A binder for glutaredoxin, a small thiol-disulfide redox protein, has to meet two kinds of chemistry at one site. Part of the surface offers a cysteine among prolines, aliphatic side chains and a tyrosine ring. Beside it lie charged side chains and exposed backbone groups, which are costly to remove from water unless they find new partners.

The target sequence is: MAHVKVYTTPICPYCMQAKTLLKNKGADFEEIGMHDLSPADRQALMQKTNNYRTVPQIFIGDTFVGGFDQLAALEREGKLDAMLAQ

The starting binder is a nanobody with the sequence: EVQLLESGGGEVQPGGSLRLSCAASGFTFITPQMSWYRQAPGKQREWVSVISRTGKIWYAESVKGRFTISRDNAKNTLYLQMSSLRAEDTAVYYCVREVAGLTGGRVILVDYWGQGTLVTVKP

The predicted pose of the binder on its target:
Amino acid sequence: MAHVKVYTTPICPYCMQAKTLLKNKGADFEEIGMHDLSPADRQALMQKTNNYRTVPQIFIGDTFVGGFDQLAALEREGKLDAMLAQ
Amino acid sequence: EVQLLESGGGEVQPGGSLRLSCAASGFTFITPQMSWYRQAPGKQREWVSVISRTGKIWYAESVKGRFTISRDNAKNTLYLQMSSLRAEDTAVYYCVREVAGLTGGRVILVDYWGQGTLVTVKP
Repeated sequence: MAHVKVYTTPICPYCMQAKTLLKNKGADFEEIGMHDLSPADRQALMQKTNNYRTVPQIFIGDTFVGGFDQLAALEREGKLDAMLAQ
Repeated sequence: EVQLLESGGGEVQPGGSLRLSCAASGFTFITPQMSWYRQAPGKQREWVSVISRTGKIWYAESVKGRFTISRDNAKNTLYLQMSSLRAEDTAVYYCVREVAGLTGGRVILVDYWGQGTLVTVKP
């Protein structure tokens, strides 16, 4: 099973929807608050995402999926289960 | 509109101390982190210290043990107490606040930077 990370902020409707979708798929995920990142971890995140500026920011394994829209699209396309099983 | 105003810079002898302040106004919906950055002549901006919304604190290795970040939430003010100053601490110091805006159900992260305050540690 792939490790799933969801980077969030306290007030974020799409973060809530992303977490709900992952829970409905039976995926365990690590929620990481943008406010709790060390400077080094923040810098690494910006590099991995090519400075993605919106939240949520979602990783499945080492693959940056994007935000809720991208996660939801994977589910609609029937691709999400295979990504989570990796 | 977020506005950040640094103060407290100046000239100081090696080993001296300064206290920088950053007054903020136009506060937004979310205040994720408050930080100090610096830029020495001819160098890239680098982070100095960060304080999170929940009070977690980080220091760059080059200033650890010498600088102390703090904040006064009632006054919406961030501080940097600098001691044991060295020539390599000479730089413009910036107050930086990452804020989160909510647009169409989407959270957008924006960094606001102050104008900076110059700290000069004499040779």

Residues are numbered sequentially along each chain, without an antibody numbering scheme. All structures and binding outcomes here are computational estimates, and none has been measured.

In the starting model, the binder's third complementarity-determining region (CDR3) runs past target Cys12, Tyr14 and Val55. CDR1 meets target Ile11 and His35, while CDR2 and framework Trp47 cover the target's Asp36 to Pro39 stretch. Each mutant is made from, and compared with, the best design so far, called the template.

Val107→Trp, in CDR3, leaves predicted binding about the same. Valine rests against target Cys12 and Val55 and shares a backbone hydrogen bond with the latter. Tryptophan keeps these contacts, reaches target Ile11, Pro13 and Tyr14, and hydrogen-bonds to the backbone of that isoleucine. However, binder Arg106 loses its contacts with target Tyr14 and Asp69, so gains and losses may cancel. Valine stays.

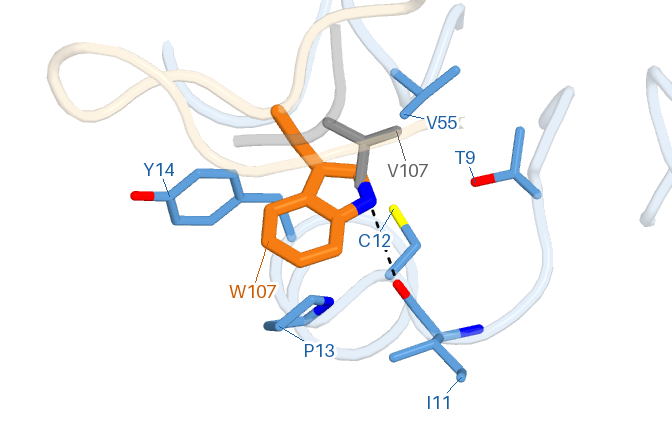
Val107→Trp, with the old side chain in gray, the new one in orange, and target residues including Ile11, Cys12, Tyr14 and Val55 in blue. Each close-up shows one of several predicted models, with close polar atoms joined by dashes; some don't hold up in repeat predictions, and the text doesn't count them.

Trp58→Leu in CDR2, together with Gly105→Val in CDR3, is predicted to impair binding severely. In the template, Trp58 lies across target Leu37, Ser38 and Pro39, while Gly105 only grazes target Tyr14. The mutant cannot be placed reliably on the target. Loss of the broad aromatic surface is a plausible cause, but the two substitutions cannot be judged separately, and neither is kept.

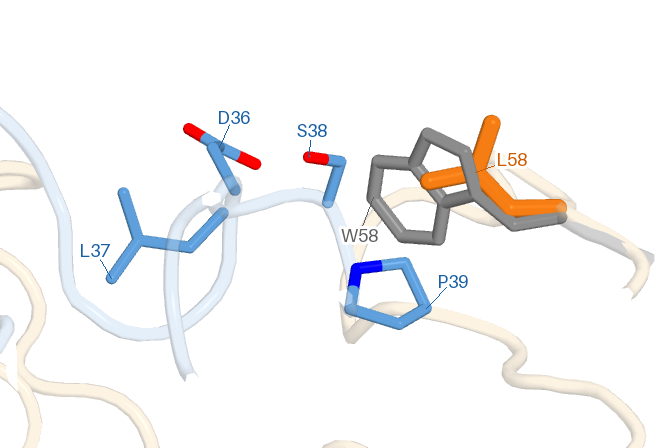
Trp58→Leu overlaid on the template's pose, beside target Asp36, Leu37, Ser38 and Pro39.

For Glu98→His with Gly105→Met, both in CDR3, the predicted effect is positive. Glutamate's salt bridge to target Arg42 gives way to a hydrogen bond and packing from histidine. Methionine supplies a flexible nonpolar side chain that settles against target Pro13 and Tyr14, and binder Leu109 gains packing against target Arg53. Covering the two rings may be the benefit, although either substitution could be responsible. This mutant becomes the template.

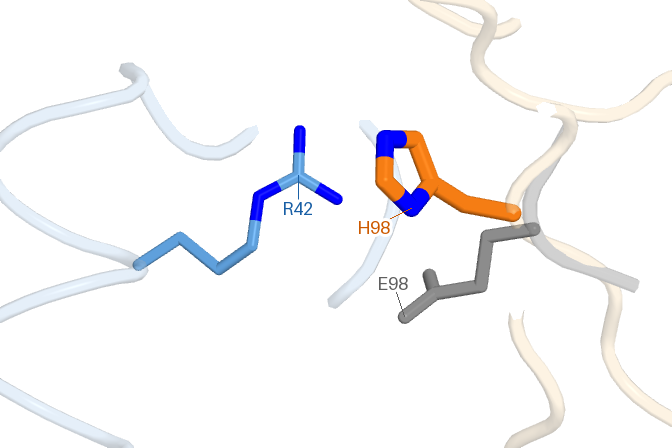
Glu98→His beside target Arg42.

Val107→Asn is expected to reduce affinity sharply. Valine's contacts with target Cys12 and Val55 have no counterpart to inspect, because the mutant yields no trustworthy complex. Since the much larger tryptophan is tolerated, size is an unlikely explanation. More probably, a strongly polar amide is costly to bury between these nonpolar side chains. The template keeps valine.

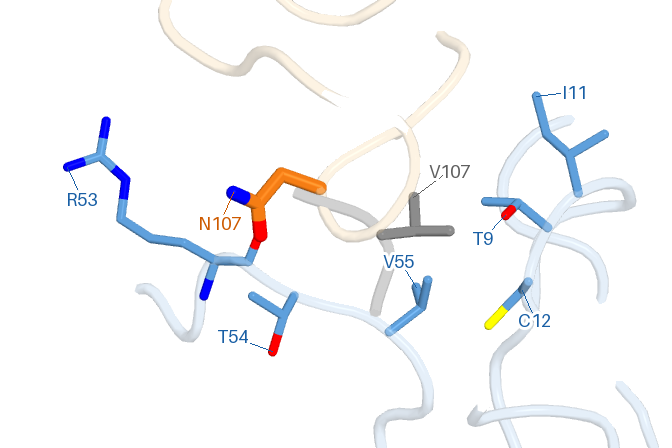
Val107→Asn among target residues including Ile11, Cys12, Thr54 and Val55.

His98→Gln is predicted to improve binding. Histidine packs against and hydrogen-bonds to target Arg42, whereas glutamine only brushes that residue and target Met34. Elsewhere, binder Pro32 gains packing against target Met34 and His35, binder Ser52 trades target Asp36 for His35, and binder Arg53 loses a backbone hydrogen bond to that histidine. Glutamine's own contacts do not explain the gain, which may come from this wider resettling. Gln98 is carried forward.

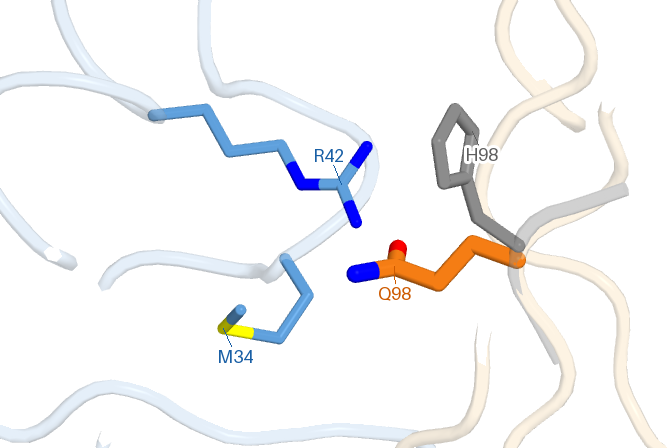
His98→Gln with target Met34 and Arg42.

In CDR1, Pro32→Leu is expected to enhance affinity. Proline touches target Met34 and His35; leucine keeps the histidine contact and reaches target Thr9 instead of the methionine. Binder Leu109 also shifts its packing from target Met34 to Arg53 and Val55, while binder Ser52 loses packing against target His35 and binder Met105 loses a backbone hydrogen bond to target Tyr14. A longer nonpolar side chain on a freer backbone may fill this space better. Leu32 joins the template.

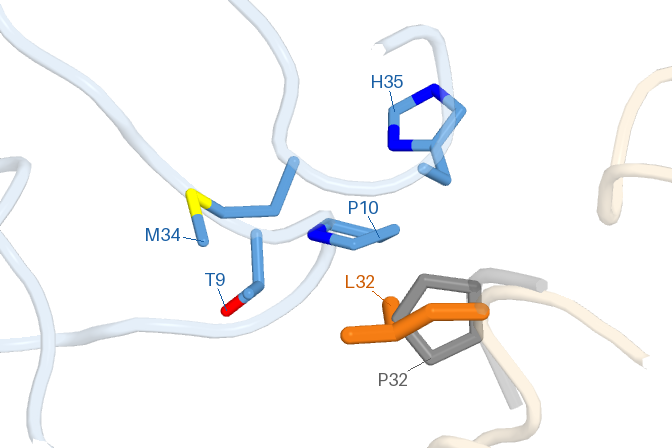
Pro32→Leu near target Thr9, Pro10, Met34 and His35.

The CDR3 substitution Leu109→His has a strongly negative predicted effect. Leucine lies against target Arg53 and Val55, and its backbone hydrogen-bonds to that of the arginine. With histidine, no dependable binding arrangement emerges. A flat, polar imidazole probably suits this space poorly, and disturbing the side chain could also unsettle the backbone pairing. Leucine is retained.

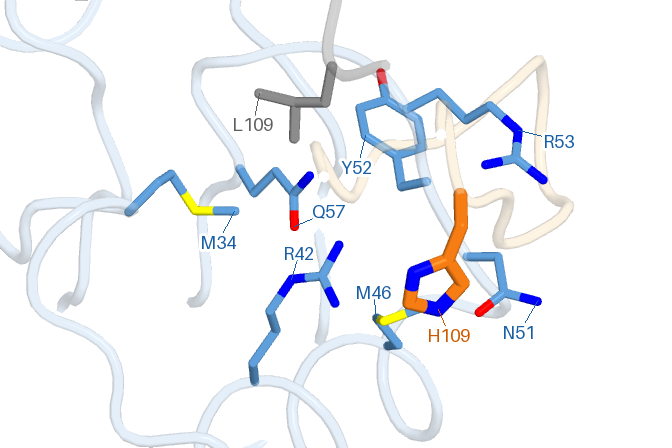
Leu109→His overlaid on the template's pose, near target residues including Met34, Tyr52 and Arg53.

Met105→Pro is expected to hurt binding. Methionine covers both Pro13 and Tyr14 of the target. Proline still touches the tyrosine and adds a backbone hydrogen bond to it, but no longer reaches target Pro13. The lost nonpolar contact, or the constraint that proline places on the loop, seems to outweigh the new bond, and methionine stays.

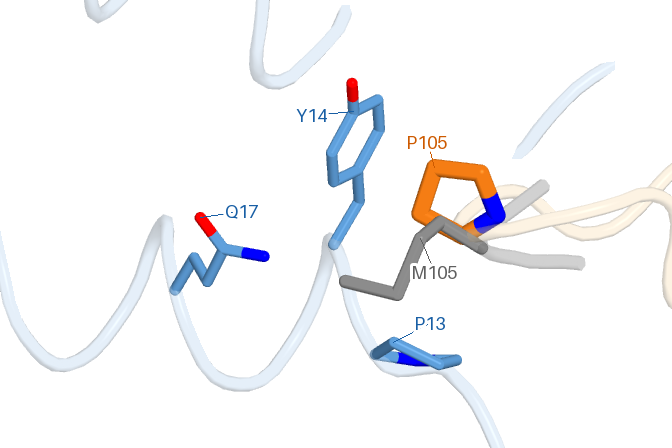
Met105→Pro beside target Pro13, Tyr14 and Gln17.

Combining Arg106→Gly with Leu109→His in CDR3 is predicted to impair binding greatly. The template's Arg106 leans on target Tyr14 and forms a salt bridge with target Asp69, while Leu109 engages target Arg53 and Val55. The mutant's placement is too uncertain to assign new contacts. Because Leu109→His alone already causes a large predicted loss, this result says little about glycine. Both substitutions are set aside.

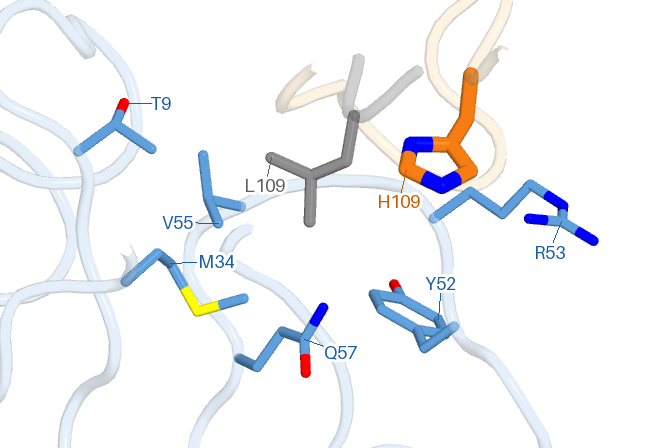
Leu109→His from the double mutant, overlaid on the template's pose near target Met34, Tyr52, Arg53 and Val55.

Lys56→Asn, in CDR2, has an essentially neutral predicted effect. Lysine packs against target Asp36 and pairs with its charge, whereas the shorter, uncharged asparagine hardly reaches it. A salt bridge can repay little more than the cost of removing water from its two charges, which may be the case here. The template is unchanged.

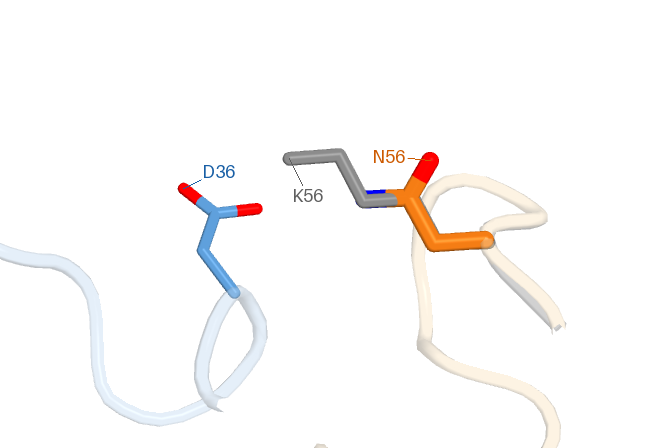
Lys56→Asn next to target Asp36.

Arg106→Pro is expected to reduce affinity greatly and is not adopted. Arginine contacts target Tyr14 and Asp69, but the proline mutant has no well-defined position on the target. Proline removes a backbone NH and restricts backbone rotation, so it may distort the loop directly beside binder Val107, which pairs with the target's backbone.

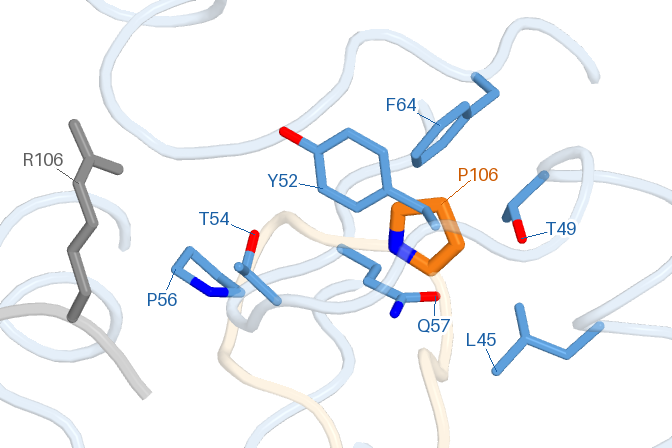
Arg106→Pro overlaid on the template's pose, with target residues including Tyr52, Thr54 and Pro56.

With Met105→Leu, predicted affinity is about the same. Leucine packs against target Pro13 and Tyr14, as methionine does. Taken with the proline result, this suggests that the position needs a nonpolar side chain able to reach both rings, with no special role for sulfur. Methionine remains in the template.

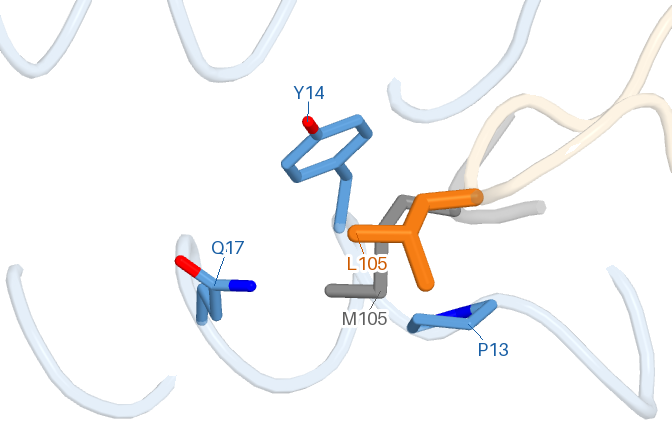
Met105→Leu beside target Pro13, Tyr14 and Gln17.

Pairing Thr31→Val in CDR1 with Met105→Leu is expected neither to help nor to hurt. Neither threonine nor valine at position 31 makes a lasting contact with the target, and leucine again covers target Pro13 and Tyr14. Since leucine alone is neutral, exchanging threonine's hydroxyl for a methyl group appears to matter little. Neither substitution is carried forward.

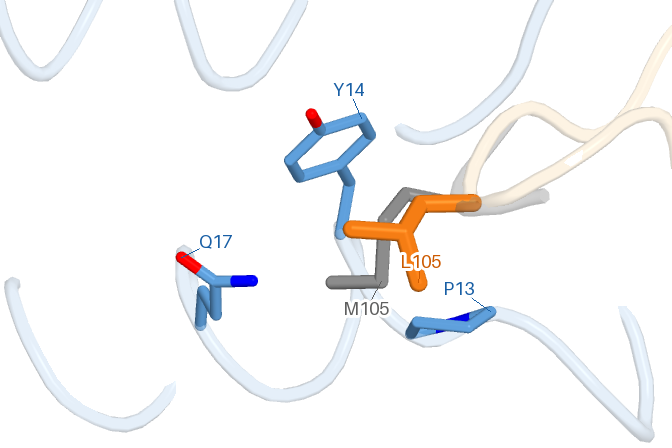
Met105→Leu in the double mutant, with target Pro13, Tyr14 and Gln17.

Leu102→Phe, in CDR3, makes no appreciable difference to predicted binding. Leucine rests on target Pro13, while phenylalanine rests on target Ile11 instead. One nonpolar contact apparently replaces another of similar value, and the template keeps leucine.

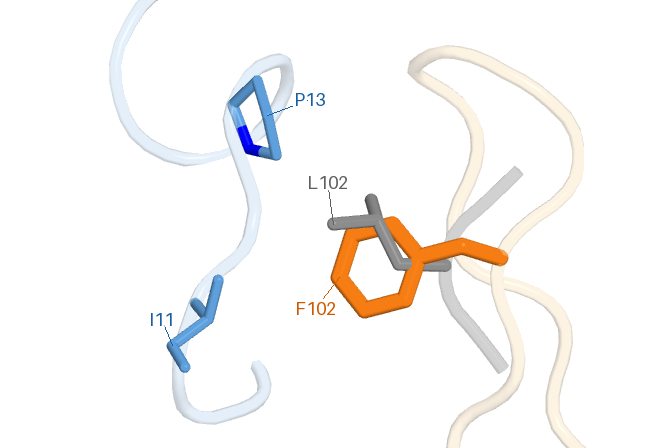
Leu102→Phe near target Ile11 and Pro13.

For Arg106→Tyr, the predicted effect is strongly negative. The arginine that contacts target Tyr14 and Asp69 is gone, and the mutant gives no reliable model of the complex. Tyrosine lacks proline's backbone restriction, so that cannot explain both results. The lost charge or a poor fit of the rigid ring could be responsible. Arginine stays.

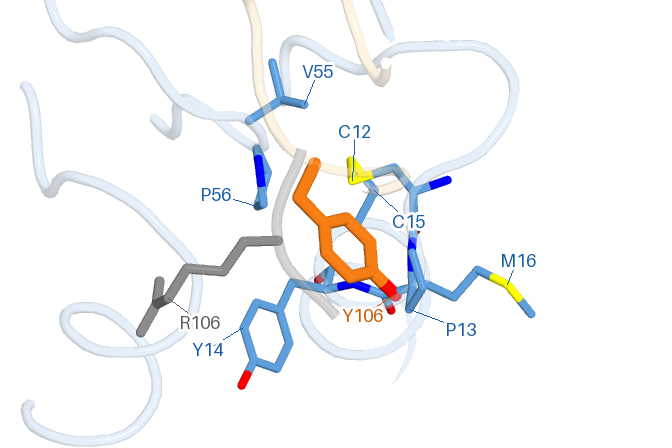
Arg106→Tyr overlaid on the template's pose, near target residues including Cys12, Pro13, Tyr14 and Val55.

Arg106→Gln leaves expected affinity roughly unchanged. Glutamine gives up both the packing against target Tyr14 and the salt bridge to target Asp69, and lies against target Thr54 instead. The charge therefore seems dispensable. Arginine and glutamine are both flexible and polar, which suggests that proline and tyrosine suffer from their shape or rigidity. The template retains arginine.

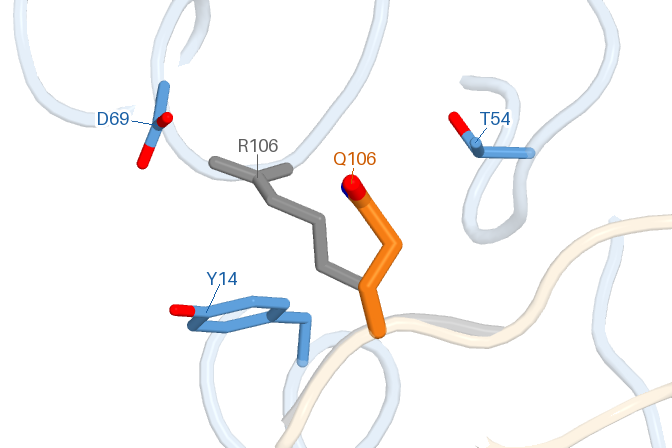
Arg106→Gln with target Tyr14, Thr54 and Asp69.

Together, Val107→Thr and Ile108→Tyr in CDR3 have a neutral predicted effect. Threonine, branched like valine, preserves the packing against target Cys12 and Val55 and the backbone hydrogen bond. Isoleucine only skims target Arg53 and Thr54, whereas tyrosine packs against the latter, and binder Lys56 loses its salt bridge to target Asp36. A valine-like shape may let threonine fit where asparagine does not, although the tyrosine could be masking a cost. The pair is not adopted.

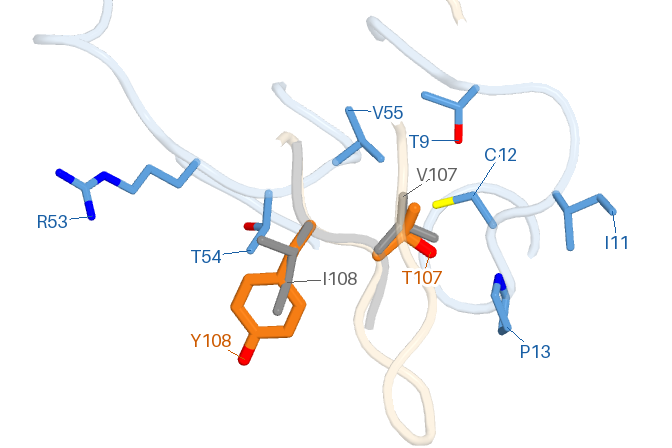
Val107→Thr and Ile108→Tyr among target residues including Cys12, Arg53, Thr54 and Val55.

Ser52→Asn, in CDR2, is predicted to leave binding much as it is. Serine makes only marginal contact with target His35 and Asp36. Asparagine packs against the histidine and hydrogen-bonds both to its backbone and to the aspartate, but binder Lys56 loses its salt bridge to that same aspartate. The new polar contacts may simply replace others, including those with water. Serine stays.

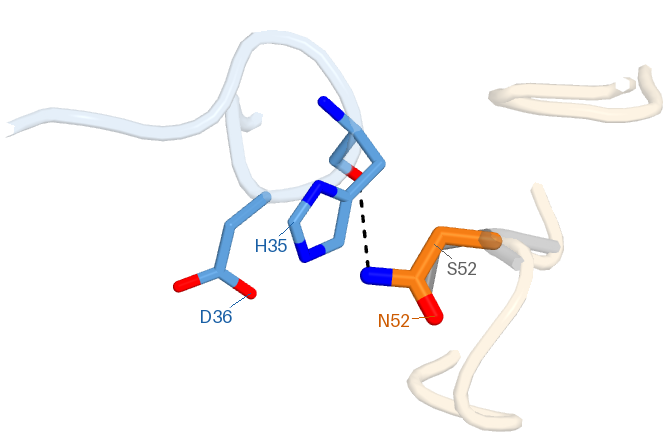
Ser52→Asn beside target His35 and Asp36.

The best design overall carries Pro32→Leu, Glu98→Gln and Gly105→Met. Its interface is modelled with confidence, and it is predicted to bind far better than the starting nanobody.

Its sequence is: EVQLLESGGGEVQPGGSLRLSCAASGFTFITLQMSWYRQAPGKQREWVSVISRTGKIWYAESVKGRFTISRDNAKNTLYLQMSSLRAEDTAVYYCVRQVAGLTGMRVILVDYWGQGTLVTVKP

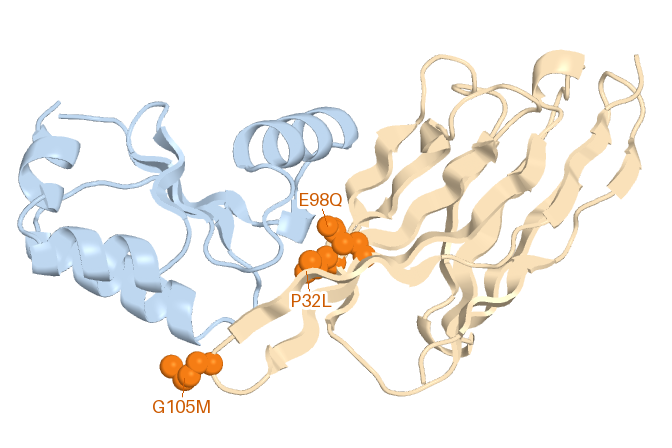
The whole final complex, with the target in pale blue, the binder in pale orange, and the substituted side chains Leu32, Gln98 and Met105 as orange spheres.

The predictions favor a binder whose CDR3 pairs with the target's backbone and surrounds those hydrogen bonds with nonpolar packing. Binder Val107 does this at target Cys12 and Val55, and binder Leu109 at target Arg53 and Val55. Binder position 105 does best with methionine or leucine across target Pro13 and Tyr14, and position 106 with a flexible polar residue such as arginine or glutamine. Leucine is favored at binder position 32, against target Thr9 and His35, and glutamine at 98, which in the final model packs against target Arg42 while binder Asp111 supplies the countercharge.

Binder Trp47, Val50 and Trp58 gather around target Pro39 and seem worth preserving, although none is tested alone. The substitutions to avoid are asparagine at 107, histidine at 109, proline at 105 or 106, tyrosine at 106, and the combination of Leu58 with Val105. The salt bridges from binder positions 56 and 106 can each be lost with little predicted change, so on this surface the models appear to reward well-fitted side chains more than additional polar bonds.